# Substitutions in a nanobody directed at a MarR family regulator

The target is a MarR family winged helix-turn-helix transcriptional regulator from *Sphingobium*.

Target sequence: MPALDMLLEFYARATRSPMSITDLCLATRASQRTAVRHIERLEKEGMLIRRGDSHDRRRVMLELTPLAVTTLDRFFDDVLASLVHDPP

Starting nanobody, numbered sequentially rather than by an antibody scheme: QVQLVESGGRLVQTGGSLRLSCAASGDIFSIYAVGWFRQAPGKEREFVAAIMWEDDSSYYADSVAGRFTISRDNAKNTVALQMNSLKPEDTAIYYCAAYVARRRSVSPRYWGQGTQVTVSS

Predicted structure:
Amino acid sequence: MPALDMLLEFYARATRSPMSITDLCLATRASQRTAVRHIERLEKEGMLIRRGDSHDRRRVMLELTPLAVTTLDRFFDDVLASLVHDPP
Amino acid sequence: QVQLVESGGRLVQTGGSLRLSCAASGDIFSIYAVGWFRQAPGKEREFVAAIMWEDDSSYYADSVAGRFTISRDNAKNTVALQMNSLKPEDTAIYYCAAYVARRRSVSPRYWGQGTQVTVSS
């Protein structure tokens, strides 16, 4: 999944607060063109939603959906369960 | 294995309403969310709405927020999408998709065959 690193960046943040496209580019070390492509993919998959910035309506903020959070929670729970059952 | 069957797609006038249904069968206890997606001619498939199995919370793509409502029907194995104030740009094949536990992916595992919705002017 080419956009997984971007999802993980949102998921790992303590607050999971909305981020601008610029914030995402800085956090993931991605070019703006690459980030926009992944954001569009993640939106079409239901993992991110756009919200208008209350301080600047021309600025777009991005937020994880509850579906994305739950999906990642389930993914990591499965990984953790596999590790717990490894024999000595 | 989960099987999903959509129904209810048809031709409807601009401003009209339509209700889609998605029936799930098989290993339904592994489902934790169901989503609706749509694909218009010449466009990529896009997310429309999802409902979480645990608490029935729901959320929507920006393009349909306030017009569409996702819900679970009386049988609990059926998810509905109520579409109001339909526009020509809502014309698409609508798919339901199921998210299941114990999958090493963040995408839906199971997809229905789709149901066509056509909104005429």
């Amino acid at each position: 999944m080419p956009a997984l690193d971007m999802l993980l960046e949102f998921y790992a943040r303590a607050t999971r607060s909305p981020m601008s496209i610029t914030d995402l580019c800085l956090a993931t070390r991605a070019s703006q063109r690459t980030a926009v492509r992944h954001i569009e993919r993640l939106e079409k998959e239901g993992m991110l939603i756009r919200r208008g910035d209350s301080h600047d309506r021309r600025r777009v903020m991005l937020e994880l959906t509850p579906l994305a959070v739950t999906t990642l929670d389930r993914f990591f729970d499965d990984v953790l369960a596999s590790l717990v059952h490894d024999p000595p | 294995q989960v099987q999903l069957v959509e129904s209810g797609g048809r031709l409807v006038q601009t401003g009209g309403s339509l209700r889609l249904s998605c029936a799930a069968s098989g290993d339904i206890f592994s489902i934790y969310a169901v989503g609706w997606f749509r694909q218009a001619p010449g466009k990529e498939r896009e997310f429309v709405a999802a409902i979480m199995w645990e608490d029935d919370s729901s959320y929507y793509a920006d393009s349909v927020a306030g017009r569409f409502t996702i819900s679970r029907d009386n049988a609990k194995n059926t998810v509905a999408l109520q579409m109001n104030s339909l526009k020509p740009e809502d014309t698409a094949i609508y798919y339901c998709a199921a998210y299941v536990a114990r999958r090493r992916s963040v995408s839906p595992r199971y997809w229905g065959q789709g149901t066509q919705v056509t909104v005429s002017s």

All structures and effects on binding here are computed predictions, not measurements.

## Valine 106 to leucine

Val106, in the binder's third complementarity-determining region (CDR3), rests against Thr71 on a target helix. Carrying leucine here, the binder forms an interaction with the target that is predicted to be stronger than that of the starting design.

Leu106 keeps the contact with target Thr71 and also reaches Leu72 and Phe75. In this setting, the longer side chain probably helps by covering more nonpolar surface. The mutant becomes the parent, the design on which further substitutions are made.

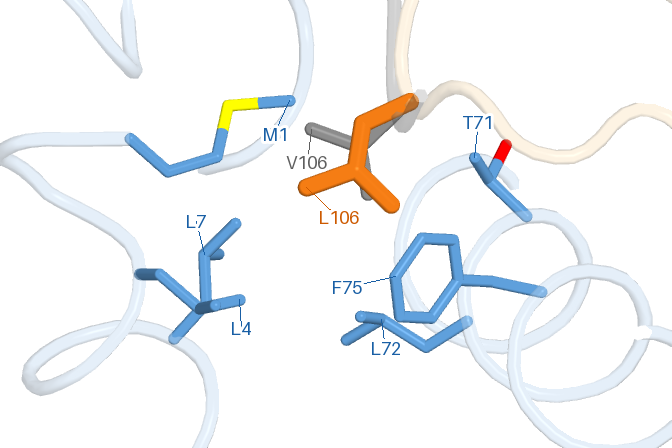
Valine 106 to leucine, with the old side chain in gray, the new one in orange and target residues, including Thr71, Leu72 and Phe75, in blue. In every panel, a dashed line is a polar contact in that particular model; the discussion ignores those that don't recur across predictions.

## Tyrosine 32 to methionine

Tyr32 in CDR1 lies across target Thr70, Thr71 and Arg74 and forms a hydrogen bond with Thr71. Our calculations indicate that methionine at this position disfavors complex formation relative to the parent.

Met32 still meets target Thr70 and Arg74 but loses Thr71. Binder Leu106 also trades target Leu72 and Phe75 for Met47, while binder Phe47 gains contact with target Lys44. A flexible chain may brace the helix less well than a broad ring does. Tyrosine is retained.

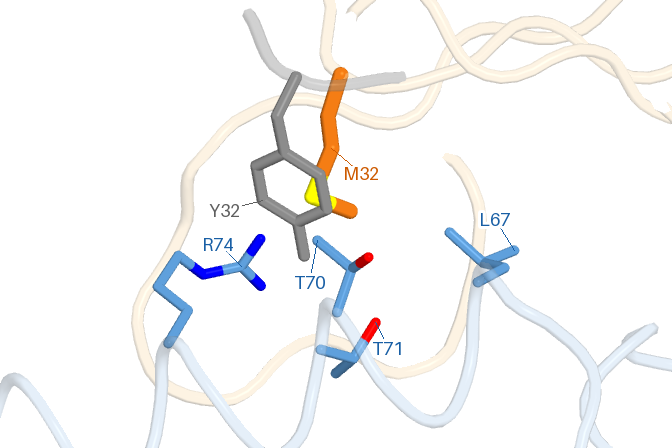
Tyrosine 32 to methionine, beside target Leu67, Thr70, Thr71 and Arg74.

## Tyrosine 32 to histidine

Histidine puts a smaller, more polar ring where binder Tyr32 meets target Thr70, Thr71 and Arg74. Predicted binding by this mutant trails far behind that of the parent.

The mutant cannot be placed reliably on the target, so its contacts are unknown. An aromatic ring alone appears insufficient, and the size of tyrosine may matter. The parent is unchanged.

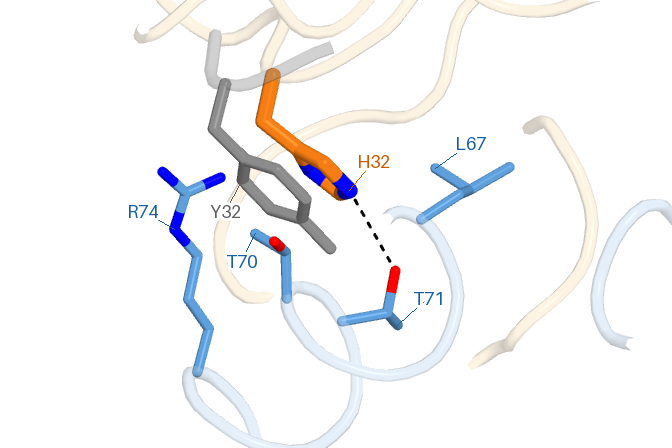
Tyrosine 32 to histidine, with target Leu67, Thr70, Thr71 and Arg74.

## Tyrosine 32 to leucine

Leucine offers a branched, nonpolar alternative to the binder ring that covers target Thr70, Thr71 and Arg74. When this substitution is evaluated, the result is a looser predicted binder than the parent.

No dependable binding geometry emerges. Together with methionine and histidine, leucine suggests that hydrophobicity, like aromaticity, supplies only part of what tyrosine provides. Tyr32 stays.

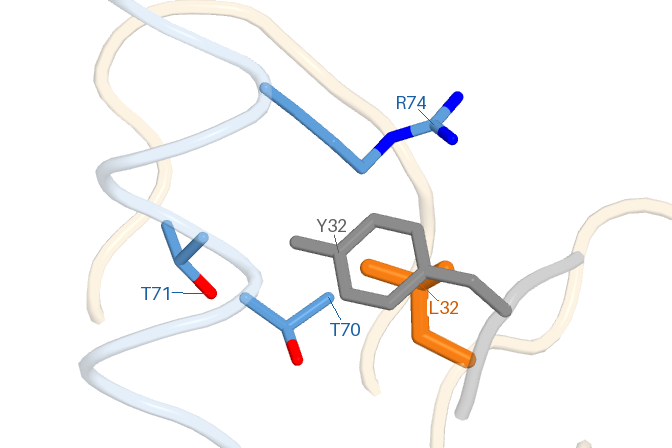
Tyrosine 32 to leucine, near target Thr70, Thr71 and Arg74.

## Alanine 101 to serine

Ala101 in CDR3 only grazes target Arg74, and serine adds a hydroxyl group at this spot. The mutant is expected to bind about as strongly as the parent.

Ser101 forms a hydrogen bond with target Arg74. Polar groups must give up bonds to water in order to pair, which may explain the lack of a net gain. The substitution is not carried forward.

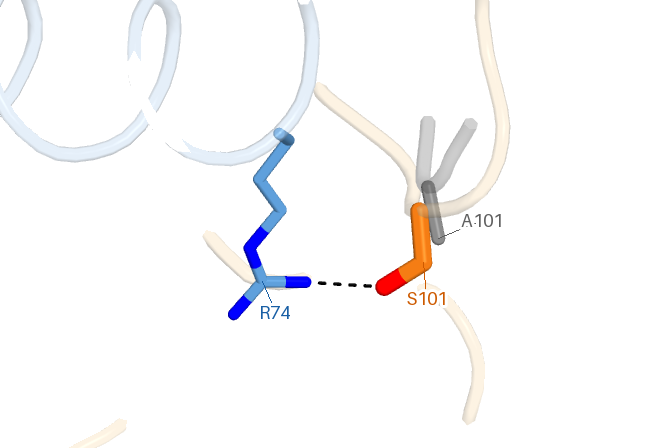
Alanine 101 to serine, next to target Arg74.

## Tyrosine 59 to arginine and leucine 106 to serine

Tyr59 in CDR2 leans on target Pro66, while binder Leu106 contacts target Thr71, Leu72 and Phe75. In the predictions, arginine at 59 and serine at 106, placed together in the parent, seem highly unfavorable to binding.

The modelled complex is too uncertain to show new contacts. Arginine introduces a charge and serine removes nonpolar surface, but their effects cannot be separated. Neither is kept.

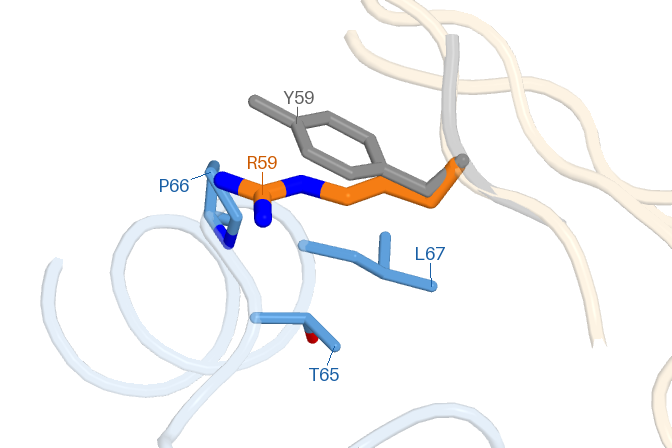
Tyrosine 59 to arginine, with the mutant superimposed on the parent's pose near target Thr65, Pro66 and Leu67.

## Tyrosine 59 to asparagine

A short amide now replaces the ring of binder Tyr59, which sits against target Pro66. Carrying asparagine, the binder forms a stronger computed interaction with the target than the parent does.

Asn59 contacts target Thr65 and Pro66 and forms a hydrogen bond with the backbone of Leu67. Binder Phe47 and Ala50 now reach target Leu67, and binder Tyr99 reaches target Thr71. Binder Tyr32 loses its hydrogen bond to that threonine, and binder Phe37 loses contact with target Glu45. The smaller residue probably lets its neighbors settle around the start of the target helix. This mutant becomes the parent.

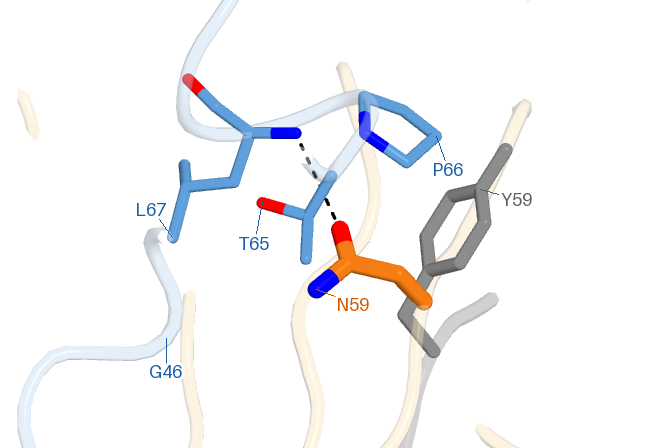
Tyrosine 59 to asparagine, with target Gly46, Thr65, Pro66 and Leu67.

## Tyrosine 99 to valine

Tyr99 in CDR3 spans target Leu67 and Thr71, about one helical turn apart. Our calculations indicate that valine here strongly disfavors complex formation compared with the parent.

The mutant has no trustworthy placement on the target. Valine is plausibly too short to bridge the same residues, and the parent keeps Tyr99.

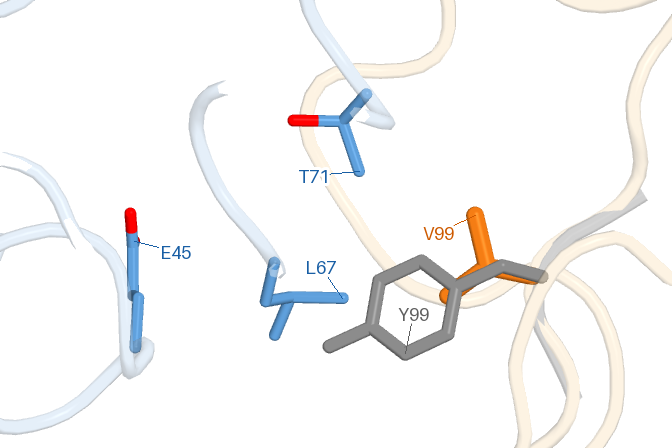
Tyrosine 99 to valine, with the mutant overlaid on the parent's pose beside target Glu45, Leu67 and Thr71.

## Methionine 52 to tryptophan and serine 57 to methionine

In CDR2, Met52 fits against target Pro66, Leu67 and Thr70, while binder Ser57 just brushes the same proline. Modelled binding by the mutant with tryptophan at 52 and methionine at 57 falls far short of the parent's.

Trp52 keeps the old partners and adds a hydrogen bond to target Thr70, and binder Met57 rests on target Pro66. However, binder Asn59 loses both its contact with that proline and its bond to the target Leu67 backbone, and binder Arg104 leaves target Phe75. The added bulk may displace useful neighbors, although this pair does not show which substitution is responsible. Both are discarded.

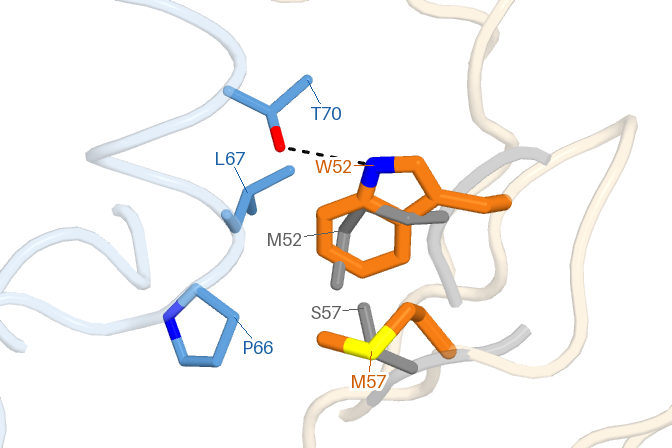
Methionine 52 to tryptophan and serine 57 to methionine, around target Pro66, Leu67 and Thr70.

## Leucine 106 to threonine

Binder Leu106 covers target Thr71, Leu72 and Phe75. With the smaller, polar threonine in its place, the binder is predicted to hold the target about as tightly as the parent does.

Thr106 retains target Thr71 and Leu72 but not Phe75. The backbones of binder Arg102 and Arg103 gain hydrogen bonds to target Asp78, while binder Arg104 loses its salt bridge to that residue. These adjustments may offset the shorter reach, so contact with target Phe75 from this position does not appear essential. Leucine remains in the parent.

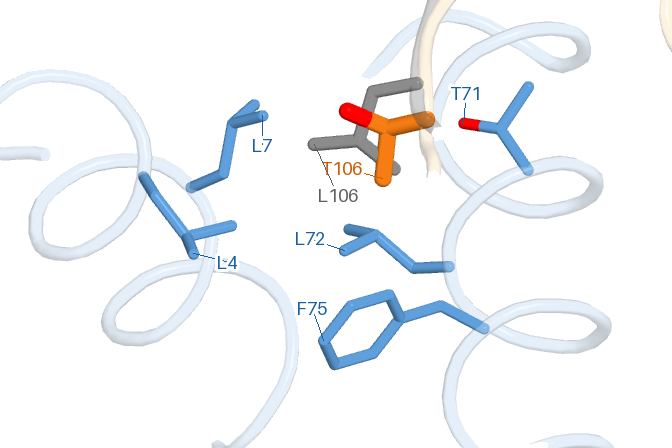
Leucine 106 to threonine, among target Leu4, Leu7, Thr71, Leu72 and Phe75.

## Arginine 104 to glycine

Arg104 in CDR3 lies along target Phe75 and Asp78, with a salt bridge to Asp78 and a hydrogen bond to Ser82. The glycine mutant is predicted to bind roughly as strongly as the parent.

Gly104 makes only a glancing contact with target Phe75. The lost contacts do not explain the unchanged outcome, though the cost of ordering and desolvating arginine may cancel their benefit. The parent stays as it is.

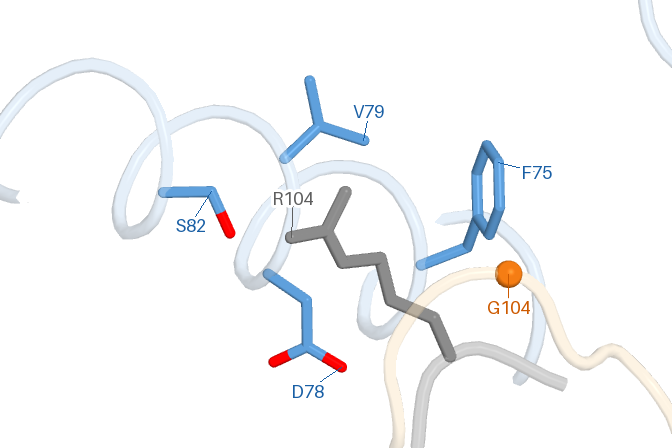
Arginine 104 to glycine, with target Phe75, Asp78, Val79 and Ser82.

## Serine 58 to tyrosine and arginine 103 to asparagine

Ser58 in CDR2 scarcely reaches target Pro66, and Arg103 in CDR3 has no persistent partner on the target. From the calculations, it seems that tyrosine at 58 and asparagine at 103, when placed in the parent, are favorable to binding.

Both new residues remain marginal, Tyr58 at target Pro66 and Asn103 at target Asp78. Elsewhere, binder Asn59 gains a hydrogen bond to the backbone of target Gly46, and the backbone of binder Arg102 bonds to target Asp78. Binder Arg104 gives up target Phe75 and Asp78, including the salt bridge. The benefit may therefore be indirect, through loop positioning, and cannot be assigned to either substitution. Both enter the new parent.

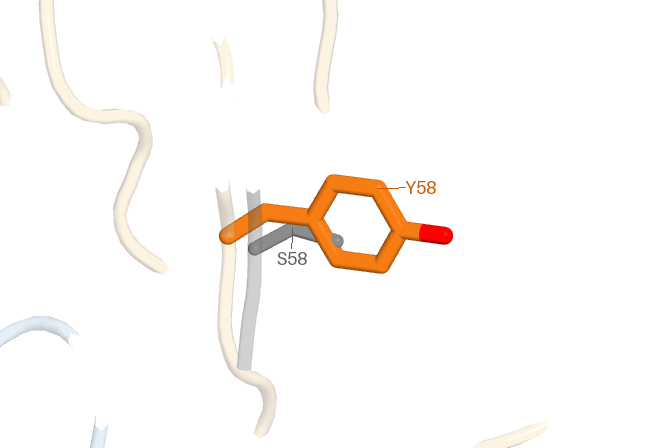
Serine 58 to tyrosine, with no target residue near enough to be shown.

## Methionine 52 to tryptophan

Tryptophan now replaces binder Met52 on its own, at the contact with target Pro66, Leu67 and Thr70. Carrying this substitution, the binder forms a far weaker predicted interaction than the parent does.

Its position on the target is unresolved. Tryptophan alone is enough to do harm in this parent, which suggests that a slender, flexible chain fits here better than a large, rigid ring. Met52 is retained.

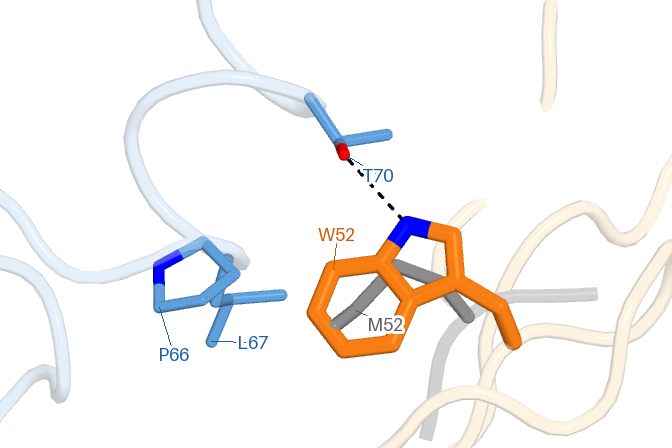
Methionine 52 to tryptophan, beside target Pro66, Leu67 and Thr70.

## Tyrosine 58 to alanine and leucine 106 to proline

Binder Tyr58 lightly touches target Pro66, and binder Leu106 sits against target Thr71, Leu72 and Phe75. Our calculations indicate that alanine at 58 with proline at 106 disfavors complex formation relative to the parent.

Ala58 has no lasting target contact, whereas Pro106 keeps the partners of leucine. Binder Asn59 loses its bond to the target Gly46 backbone. That loss, or the constraint proline places on CDR3, might contribute, but neither substitution is tested alone. The pair is dropped.

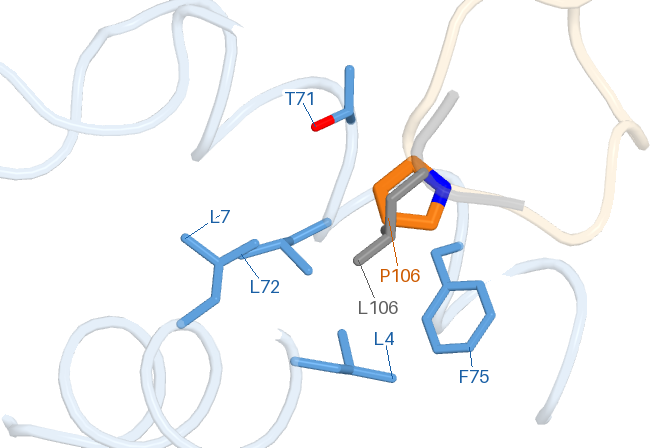
Leucine 106 to proline, with target Leu4, Leu7, Thr71, Leu72 and Phe75.

## Asparagine 59 to tyrosine

Binder Asn59 bonds to the backbones of target Gly46 and Leu67 and contacts Thr65 and Pro66. With the original tyrosine restored, computed binding trails that of the parent by a wide margin.

Tyr59 touches all of these target residues and forms hydrogen bonds with Thr65 and the Gly46 backbone, but not with Leu67. Binder Tyr32 regains its bond to target Thr71. Yet binder Phe47 and Ala50 lose target Leu67, and binder Tyr99 loses target Thr71. These are the very contacts that arrived with asparagine, supporting the inference that a large residue at 59 holds its neighbors away. Asn59 stays.

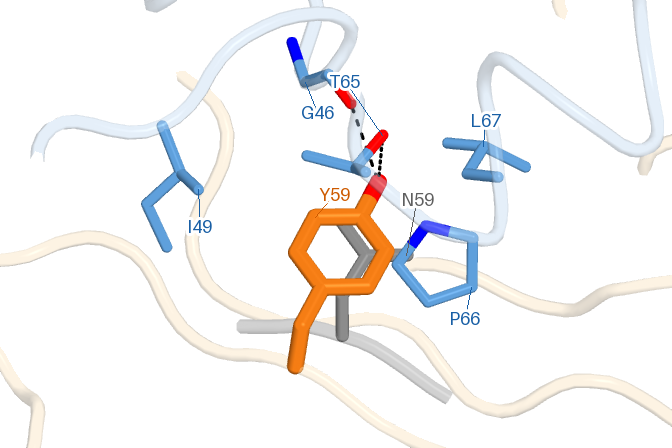
Asparagine 59 to tyrosine, among target Gly46, Ile49, Thr65, Pro66 and Leu67.

## Arginine 104 to glutamine

In the current parent, Arg104 forms a hydrogen bond with target Ser82. Evaluating the uncharged glutamine here gives a binder modelled to be about as tight as the parent.

Gln104 only skims target Phe75, Asp78 and Ser82. As with glycine, the result suggests that this side chain contributes little overall. The substitution is not adopted.

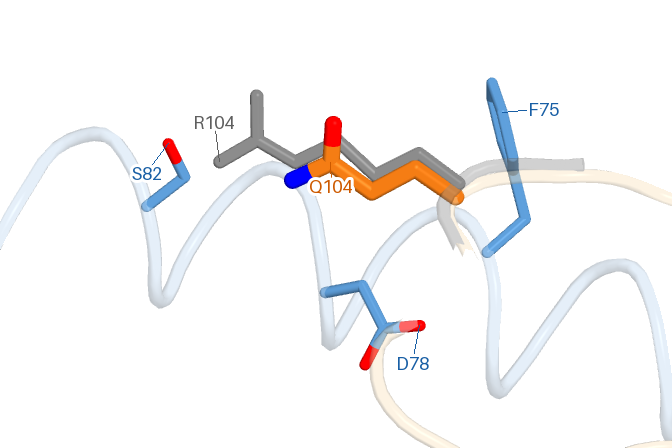
Arginine 104 to glutamine, near target Phe75, Asp78 and Ser82.

## Alanine 101 to asparagine

Binder Ala101 now makes a faint contact with target Asp78. According to the prediction, the asparagine mutant probably binds about as strongly as the parent.

Asn101 forms a hydrogen bond with target Arg74, which also gains a salt bridge to binder Glu54. As with serine, the new polar interactions may do little more than replace those with water. Alanine is kept.

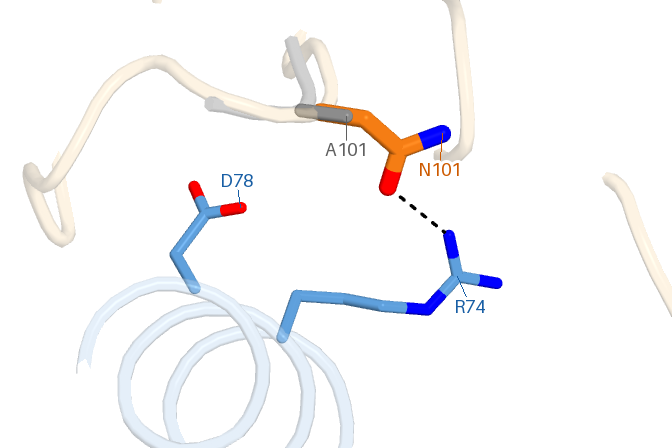
Alanine 101 to asparagine, with target Arg74 and Asp78.

## The resulting design and the target's preferences

The best design combines serine 58 to tyrosine, tyrosine 59 to asparagine, arginine 103 to asparagine and valine 106 to leucine. It is predicted to bind far better than the starting nanobody, with moderate confidence in the modelled interface.

Final sequence: QVQLVESGGRLVQTGGSLRLSCAASGDIFSIYAVGWFRQAPGKEREFVAAIMWEDDSYNYADSVAGRFTISRDNAKNTVALQMNSLKPEDTAIYYCAAYVARNRSLSPRYWGQGTQVTVSS

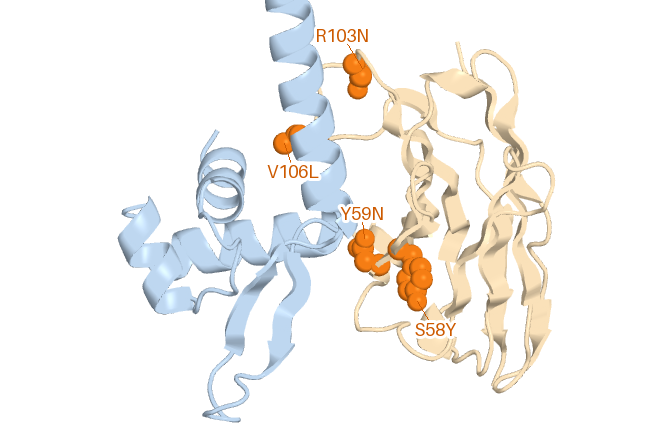
The whole final complex, with the target in pale blue, the binder in pale orange and the side chains that differ from the start as orange spheres.

The predictions favor a binder that fits closely along the target helix from Pro66 to Phe75. On the binder, this means broad tyrosine rings at 32 and 99, a flexible methionine at 52, and a compact asparagine at 59 that can bond to the target backbone. Binder Phe47 and Ala50, neither of which is varied, complete the packing around target Leu67, and that phenylalanine also pairs backbone to backbone with target Lys44. At binder position 106, leucine is favored over valine, although threonine does about as well as leucine in a later parent. Binder Tyr58 and Asn103 are supported only as a pair.

The predictions argue against smaller replacements for the binder's tyrosines at 32 and 99, tryptophan at 52 and tyrosine at 59. They are largely indifferent to polar contacts added at 101 or removed at 104. Above all, they favor side chains that leave room for their neighbors to pack around target Leu67 and Thr71.